# Designing a minibinder for a Chryseobacterium transposase

The target is a Chryseobacterium transposase, or possibly one domain of it.

Target sequence: MVNNTERFECGYVYHIYSHAVGKDLIFREDENYQYFLNKLLKYIIPVADIYAYCLLPNHFHLLLRFKDVNENEHKYLMKPFSNLLNAYAKAYNKRYNRKGALFLDFLKRKKLIMKSI

Starting binder sequence: DEAERKEAIKTIIEMFEEGRKELKELGKDYSVRGGLVFDDDDDFSEEEEEVLEQNPDAEETEMEEHGKYVIIDFRLKAN

Modelled complex:
């Protein structure tokens, strides 16, 4: 079984994903997708090269490679994602008069094994 | 670099296909947003060109707020 809570390390490619709590949606209308993408670029691009994204109504997937930053500890690389998800959930809850957590507790992630030349 | 990017693109294609399957279960009133993000000077691989050919409604956007990035954004439909 592949571990879905691997530590973040600079220079590696990760498949990152998260799911809404319960049966909630995180994307209900086009404005939600645009807001999420704007926050994604704001918070994540400083620490990662984003290769692709897939945004579904009740979860999302990201594919990215962390840049070679001075601080490469897991908590430093994770913090921008916490900022992203907190900012999105706060705006989402305000927009729809919703309370409580929007995303499940932990961001799931897997380090991709890259082929040699 | 390029080999790393090609393997990542295969993963992206798998992500899109999984999204399409999940979308069929949710119904036609929902969509999936997919996207490829490039540096300004990157070239498309053969695999990336295939994805673009299969998604003719893709839109190209430049984002300058955090550097120059080209985003090819498209909707995945159930069909």
């Amino acid at each position: 079984m592949v571990n879905n809570t691997e530590r973040f390390e600079c220079g590696y490619v990760y498949h990152i994903y998260s799911h809404a709590v319960g049966k909630d949606l995180i994307f209900r209308e086009d404005e939600n997708y645009q807001y999420f993408l704007n926050k994604l670029l704001k918070y994540i691009i400083p620490v990662a090269d984003i290769y692709a994204y897939c945004l579904l109504p009740n979860h999302f997937h990201l594919l990215l490679r962390f840049k070679d930053v001075n601080e490469n500890e897991h908590k430093y690389l994770m913090k921008p994602f916490s900022n992203l998800l907190n900012a999105y959930a706060k705006a989402y809850n305000k927009r729809y008069n919703r309370k409580g957590a929007l995303f499940l507790d932990f961001l799931k992630r897997k380090k991709l094994i890259m082929k040699s030349i | 670099d390029e080999a790393e990017r090609k393997e990542a693109i295969k993963t992206i294609i798998e992500m899109f296909e999984e999204g399409r399957k999940e979308l069929k279960e949710l119904g036609k009133d929902y969509s999936v947003r997919g996207g490829l993000v490039f540096d300004d000077d990157d070239d498309f691989s053969e695999e990336e060109e295939e994805v673009l050919e299969q998604n003719p409604d893709a839109e190209e956007t430049e984002m300058e707020e955090h550097g120059k990035y080209v985003i090819i954004d498209f909707r995945l439909k159930a069909n």

All structures and binding changes here are computer predictions, not laboratory measurements.

## Round 1

What would you expect changing the binder's Phe16 to Arg to do to binding? Probably weaken it, the prediction says. Phe16, in the first helix, rests against target Cys54, whereas the variant has no reliable bound position. A charged side chain likely suits this nonpolar contact poorly. The starting sequence remains the working design.

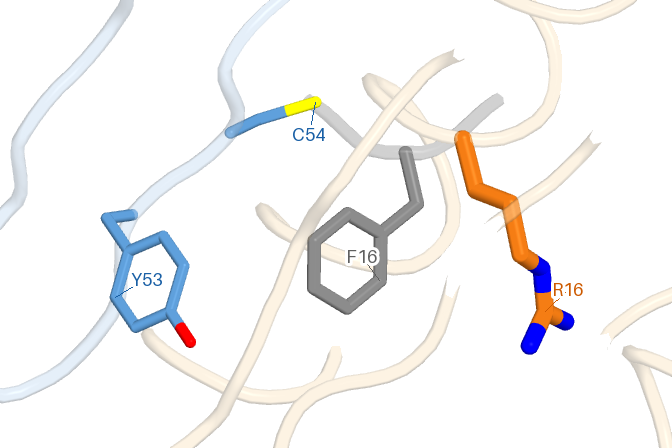
Phe16 to Arg near target Tyr53 and Cys54, with the old side chain gray, the new one orange and target residues blue. Each close-up shows one of several predicted models, with close polar atoms joined by dashes; some don't hold up in repeat predictions, and the text doesn't count them.

## Round 2

Will Glu4 to His, Glu7 to Leu and Glu22 to Lys let the binder engage more strongly? No, far less strongly in the model, so they are dropped. These helix glutamates touch target Val13, Met114 and Leu56, and Glu4 forms a salt bridge with target Arg65. Removing that charge pair may contribute, but the variant cannot be placed confidently.

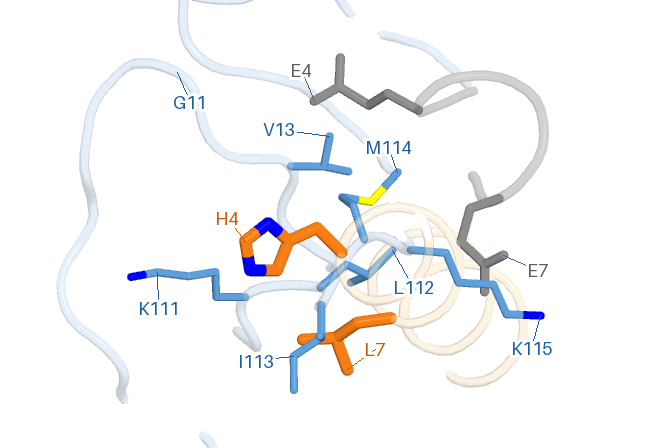
Glu4 to His and Glu7 to Leu near target Val13 and Met114.

## Round 3

Do Arg5 to Phe, Glu7 to Trp and Glu22 to Arg tend to improve or spoil binding? They are predicted to spoil it badly and are discarded. Arg5 only grazes target Tyr51, while the glutamates meet target Met114 and Leu56. With no trustworthy new complex, the cause is unclear.

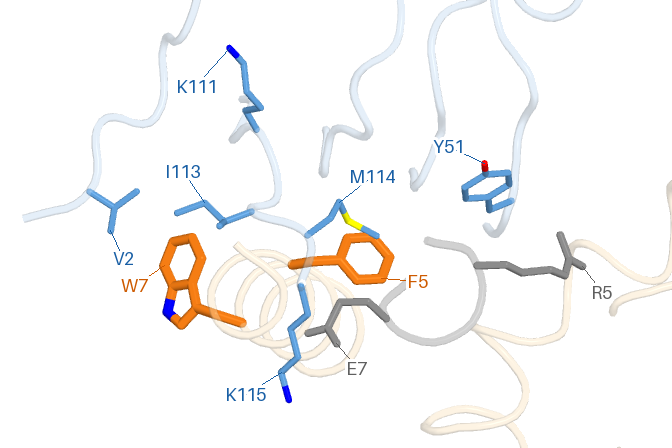
Arg5 to Phe and Glu7 to Trp near target Tyr51 and Met114.

## Round 4

Are Glu7 to Trp and Glu22 to Ala harmful or helpful? Helpful, by prediction, and both enter the working design. Glu7 reaches only target Met114, but the broad Trp ring also covers target Val13, Leu63 and Leu112, a nonpolar patch. Ala22 gives up the contact with target Leu56. Since Trp7 also appears in round 3, the setback there probably involves Phe5 or Arg22.

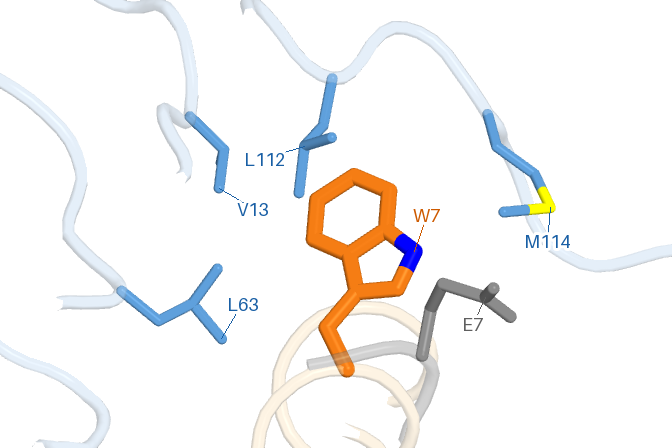
Glu7 to Trp among target Val13, Leu63, Leu112 and Met114.

## Round 5

What might Glu4 to Asp do to binding strength? Probably nothing, as computed, so Glu4 stays. The shorter acid keeps both the hydrogen bond to target Tyr51 and the salt bridge with target Arg65, suggesting that either length serves.

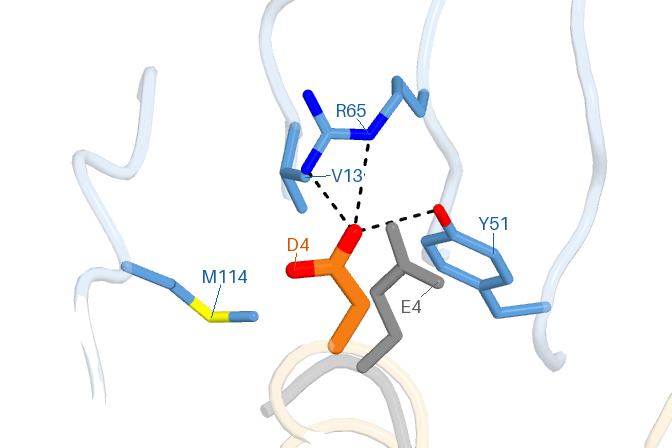
Glu4 to Asp beside target Tyr51 and Arg65.

## Round 6

Will Glu4 to Asp with Ser31 to Pro give a firmer hold? No, a weaker one is predicted, and neither is kept. Pro31, in the first strand, retains the backbone hydrogen bond to target Tyr33 and adds packing there. However, Asp4 loses its hydrogen bond to target Tyr51, and binder Glu18 loses one to target His59. As Asp4 alone is neutral, suspicion falls on the rigid proline.

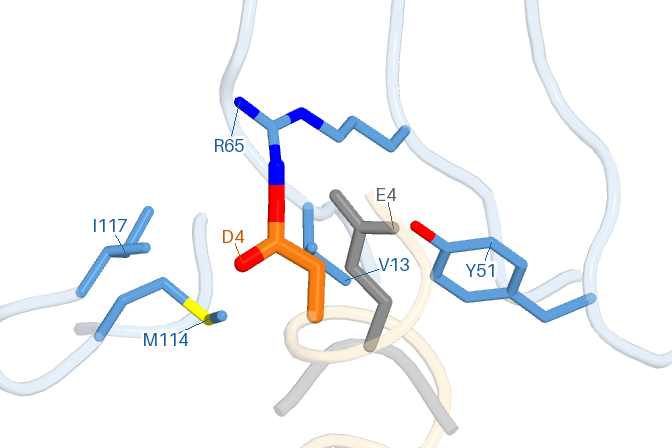
Glu4 to Asp near target Tyr51, Arg65 and Met114.

## Round 7

Does Val37 to Phe tend to improve or spoil binding? It improves it in the model and is carried forward. This strand residue already bonds to the backbone of target Tyr51 and lies against target Ile50 and Tyr53. Phe preserves all that and adds packing with target Leu41, Ile45 and Tyr51, probably filling hydrophobic space beyond valine's reach.

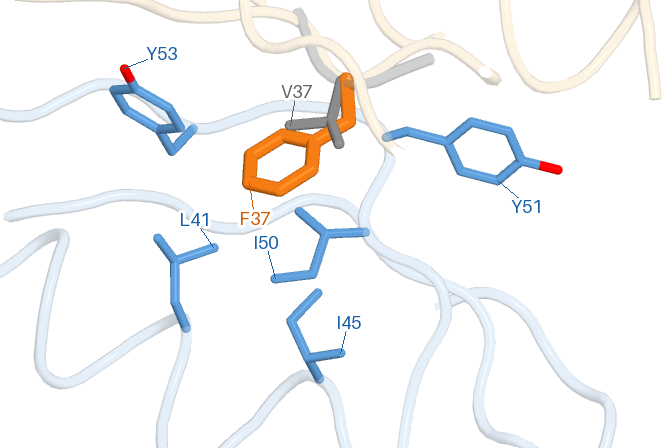
Val37 to Phe among target Leu41, Ile45, Ile50, Tyr51 and Tyr53.

## Round 8

Is combining Glu4 to Trp, Ala8 to Leu, Gly34 to Leu and Phe37 to Ile harmful or helpful? Helpful, the calculation suggests, and all four are adopted. Trp4 trades its polar bonds for packing against target Arg65, while still touching target Val13 and Met114. Leu8 keeps target Tyr51 but loses target Leu63. Leu34 settles on target Cys54, which glycine hardly reaches, and Ile37 surrenders the ring's extra contacts. Added nonpolar packing may outweigh the losses, though no single substitution can be credited.

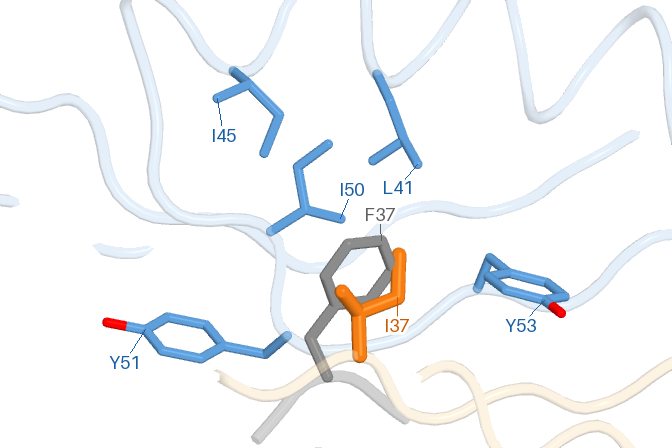
Phe37 to Ile near target Leu41, Ile45, Ile50 and Tyr53.

## Round 9

What would you expect from Tyr30 to Glu, Val32 to Leu and Met63 to Val? Stronger predicted binding, so all three join the working design. In the first strand, the longer Leu32 spans target Cys54 as well as Leu56. Loop residue Glu30 keeps target Pro57 but loses target Leu25. Val63, like the methionine, makes little contact, although neighboring Glu64 gains a backbone hydrogen bond to target Gln34. Either gain could contribute.

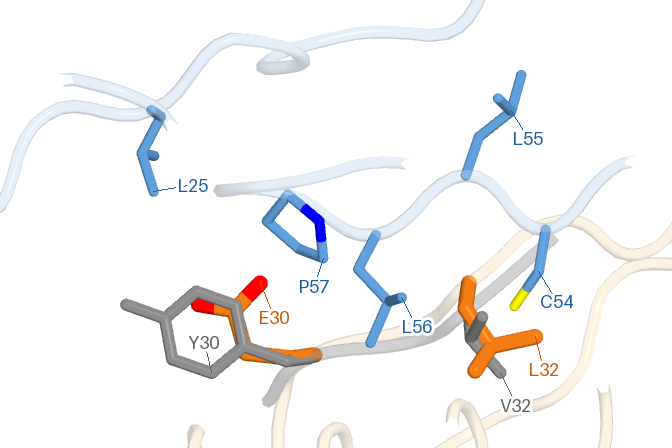
Val32 to Leu and Tyr30 to Glu near target Leu25, Cys54, Leu56 and Pro57.

## Round 10

Will Leu32 to Val, Ile37 to Val and His66 to Leu strengthen the interaction? No, it is modelled as weaker, and they are set aside. Val37 keeps its predecessor's contacts, and Leu66 still meets target Leu41. Both Val32 and binder Phe16 lose touch with target Cys54, so thinner coverage there is a plausible cause.

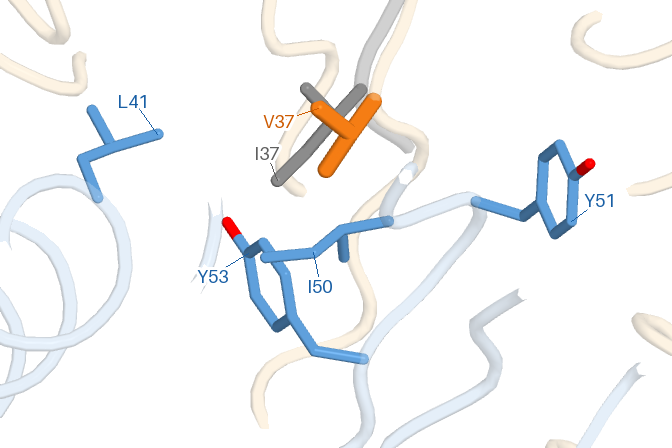
Ile37 to Val near target Ile50, Tyr51 and Tyr53.

## Round 11

Do Ala22 to Thr, Leu34 to Arg and Tyr69 to Lys improve or spoil binding? The prediction is that they spoil it severely, so none is retained. Ala22 makes little contact, but Leu34 covers target Cys54 and Tyr69, in the second strand, covers target Ile45. Charges on these nonpolar spots may be responsible, though no dependable complex emerges to show it.

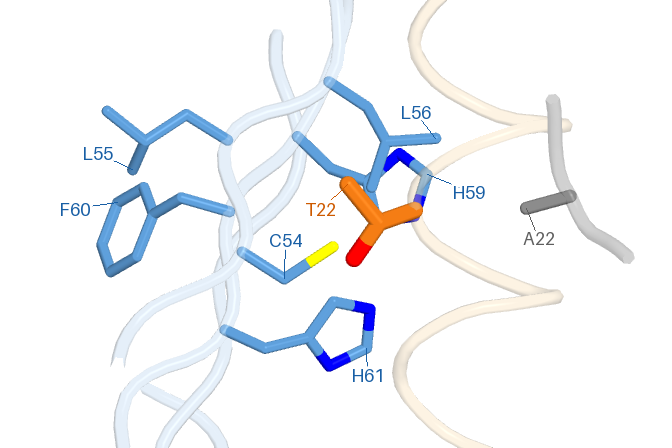
Ala22 to Thr near target Leu56 and His59.

## Round 12

Are Ile12 to Leu, Phe16 to Tyr, Leu26 to Met and Ile71 to Glu harmful or helpful? Very harmful in the prediction, leaving the working design unchanged. Met26 still meets target Pro57 and Asn58, and Glu71 adds a hydrogen bond to target Tyr53. But Leu12 loses target Leu63, and Tyr16 no longer sits steadily on target Ala52 and Cys54. As with Arg16, added polarity may disturb the helix's fit, although three other substitutions cloud the comparison.

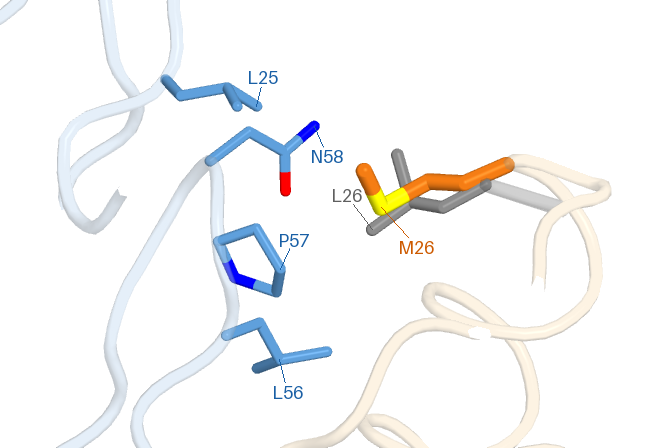
Leu26 to Met beside target Pro57 and Asn58.

## Round 13

What should Arg33 to Ile do to binding? Probably weaken it, according to the model, so Arg33 stays. Ile preserves the backbone hydrogen bond with target Leu55 and packing on target Tyr33, but cannot form the salt bridge with target Asp30. That loss is the likeliest explanation, alongside binder Glu64 leaving target Gln34.

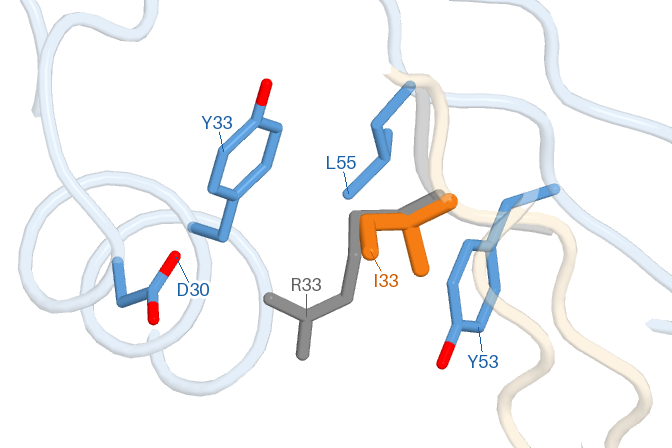
Arg33 to Ile near target Asp30, Tyr33 and Leu55.

## Round 14

Will Met15 to Phe, Leu26 to Phe and Asp73 to Ile make the binder grip more strongly? No, predicted binding falls sharply, and they are dropped. Both rings keep the existing helix contacts, with Phe15 adding target Cys54. In the second strand, Ile73 cannot replace the hydrogen bond to target Tyr53, and binder Arg75 loses its salt bridge with target Asp30. Extra packing apparently fails to offset these polar losses.

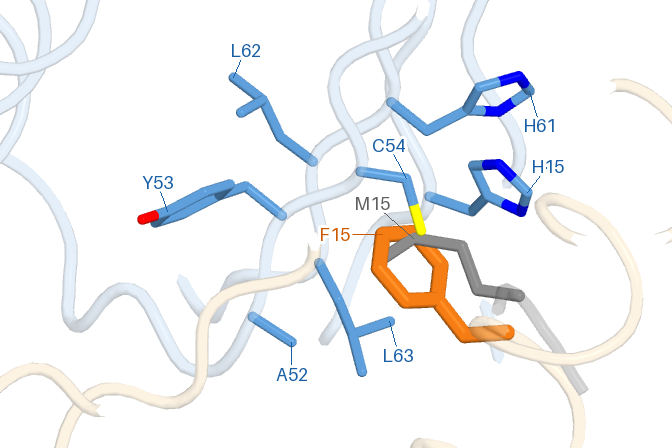
Met15 to Phe among target His15, Tyr53, Cys54, His61 and Leu63.

## Round 15

Does pairing Gly19 to Ala with Arg33 to Ile improve or spoil binding? It tends to spoil it in the model, and neither is adopted. Ala19 adds a helix contact with target Cys54, which glycine merely brushes. Yet the salt bridge to target Asp30 disappears, as in round 13, and the added methyl group seems unable to compensate.

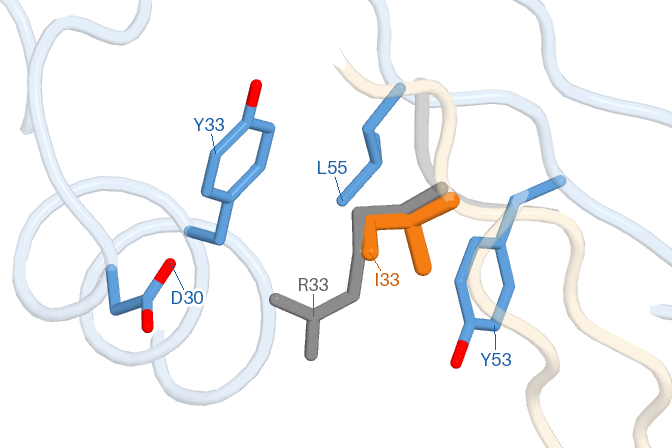
Arg33 to Ile beside target Asp30, Tyr33 and Leu55.

## Round 16

Are Leu32 to Glu, Arg33 to Met and Asp73 to Gly harmful or helpful? Markedly harmful, as computed, so the working design stands. They put a charge where Leu32 covers target Cys54 and Leu56, and remove side chains that bond to target Asp30 and Tyr53. The variant's placement is too uncertain to say which matters most.

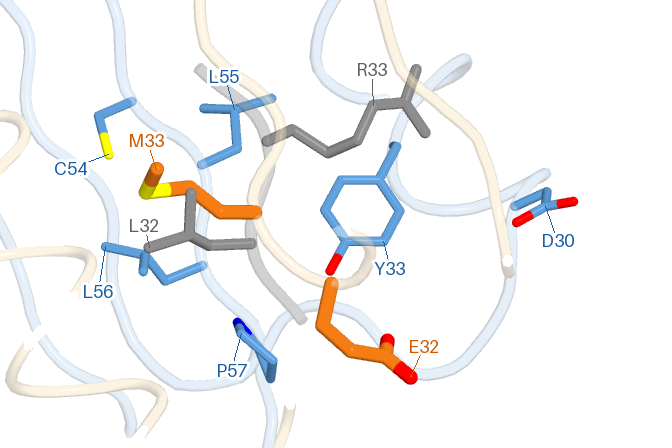
Arg33 to Met and Leu32 to Glu near target Asp30, Cys54 and Leu56.

## Round 17

What would you expect of Trp7 to Glu, Arg33 to Leu and Val63 to Thr? Much weaker predicted binding, and they are discarded. Val63 contributes little contact, but the other substitutions remove the ring covering target Val13 and Leu112 through Met114, and the charge facing target Asp30. Both could matter, though the model finds no convincing bound arrangement.

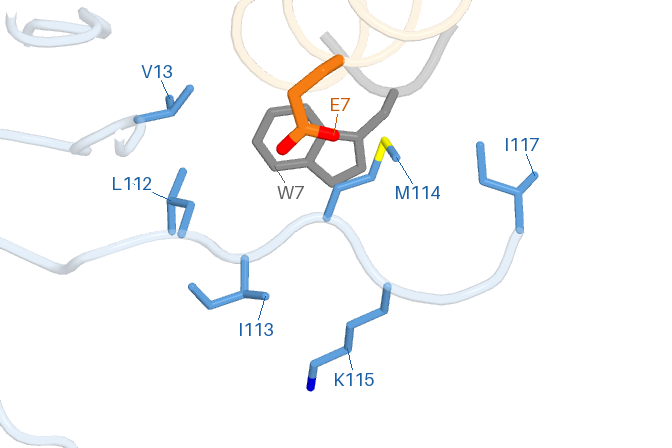
Trp7 to Glu near target Val13, Leu112, Ile113 and Met114.

## Round 18

Will Trp4 to Tyr, Leu8 to Gly and His66 to Tyr tighten binding? No, it is expected to be far weaker, so none carries forward. Tyr66 gains target Ile45, but Tyr4 exchanges target Arg65 for Met114, and Gly8 loses target Tyr51. Binder Trp7 also leaves target Val13, Ile113 and Met114. Glycine tends to destabilize helices, which might help unseat this end.

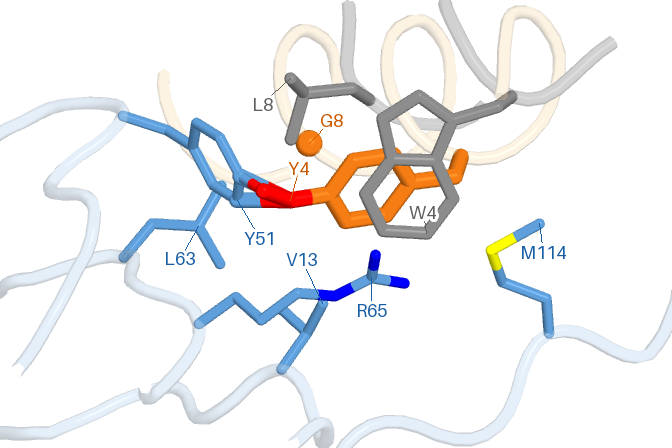
Trp4 to Tyr and Leu8 to Gly near target Val13, Tyr51, Arg65 and Met114.

## Round 19

Do Leu34 to Trp, Leu36 to Met and Ile71 to Thr improve or spoil binding? They spoil it considerably in the prediction and are not kept. Position 36 makes little contact either way, and the smaller Thr71 only skims target Tyr53, where Ile packs. Trp34 still meets target Cys54, but binder Phe16 loses that contact and Arg33 loses its salt bridge with target Asp30. The bulky ring may crowd its neighbors.

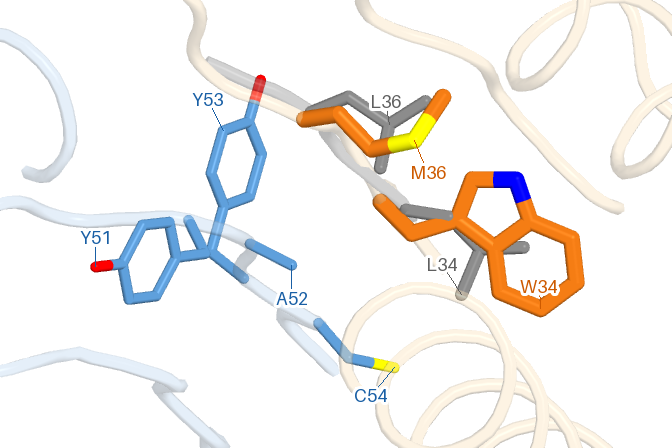
Leu34 to Trp and Leu36 to Met near target Tyr51 through Cys54.

## What this target wants from a binder

The best design comes from round 9 and is predicted to bind far better than the start, with a confidently modelled interface.

Final binder sequence: DEAWRKWLIKTIIEMFEEGRKALKELGKDESLRLGLIFDDDDDFSEEEEEVLEQNPDAEETEVEEHGKYVIIDFRLKAN

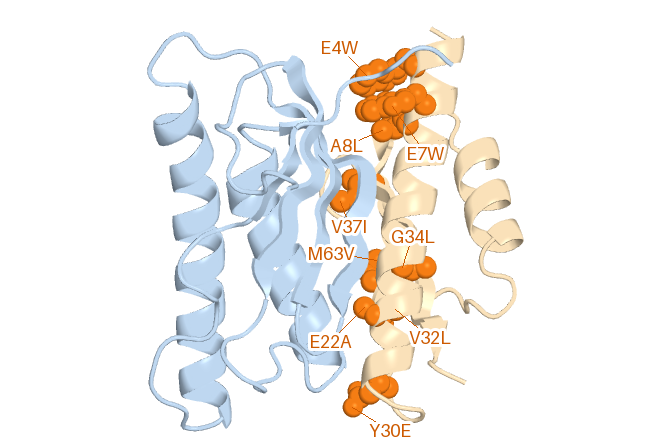
The final complex, with the target pale blue, the binder pale orange and side chains that differ from the start as orange spheres.

The predictions favor a binder strand whose residues 33, 35 and 37 form backbone hydrogen bonds with target Leu55, Tyr53 and Tyr51. Along it, they favor leucines at 32 and 34 over target Cys54, and a hydrophobic residue at 37. There Phe beats Val on its own, while Ile arrives only with other substitutions.

The favored helix presents a nonpolar face. Trp4, Trp7 and Leu8 cover the region around target Val13, Tyr51 and Met114, while Ile12, Met15 and Phe16 lie over target Ala52 and its neighbors. On the second strand, Tyr69 and Ile71 supply packing against target Ile45 and Tyr53.

Polar side chains are favored where they have partners: binder Arg33 and Arg75 with target Asp30, and binder Asp73 with target Tyr53. The clearest predicted penalties come from putting Arg at binder position 16 or swapping Arg33 for Ile. Less certainly, because they appear only in combinations, the predictions discourage charges at 32, 34 and 69, glycine at 8, proline at 31 and a bulky ring at 34.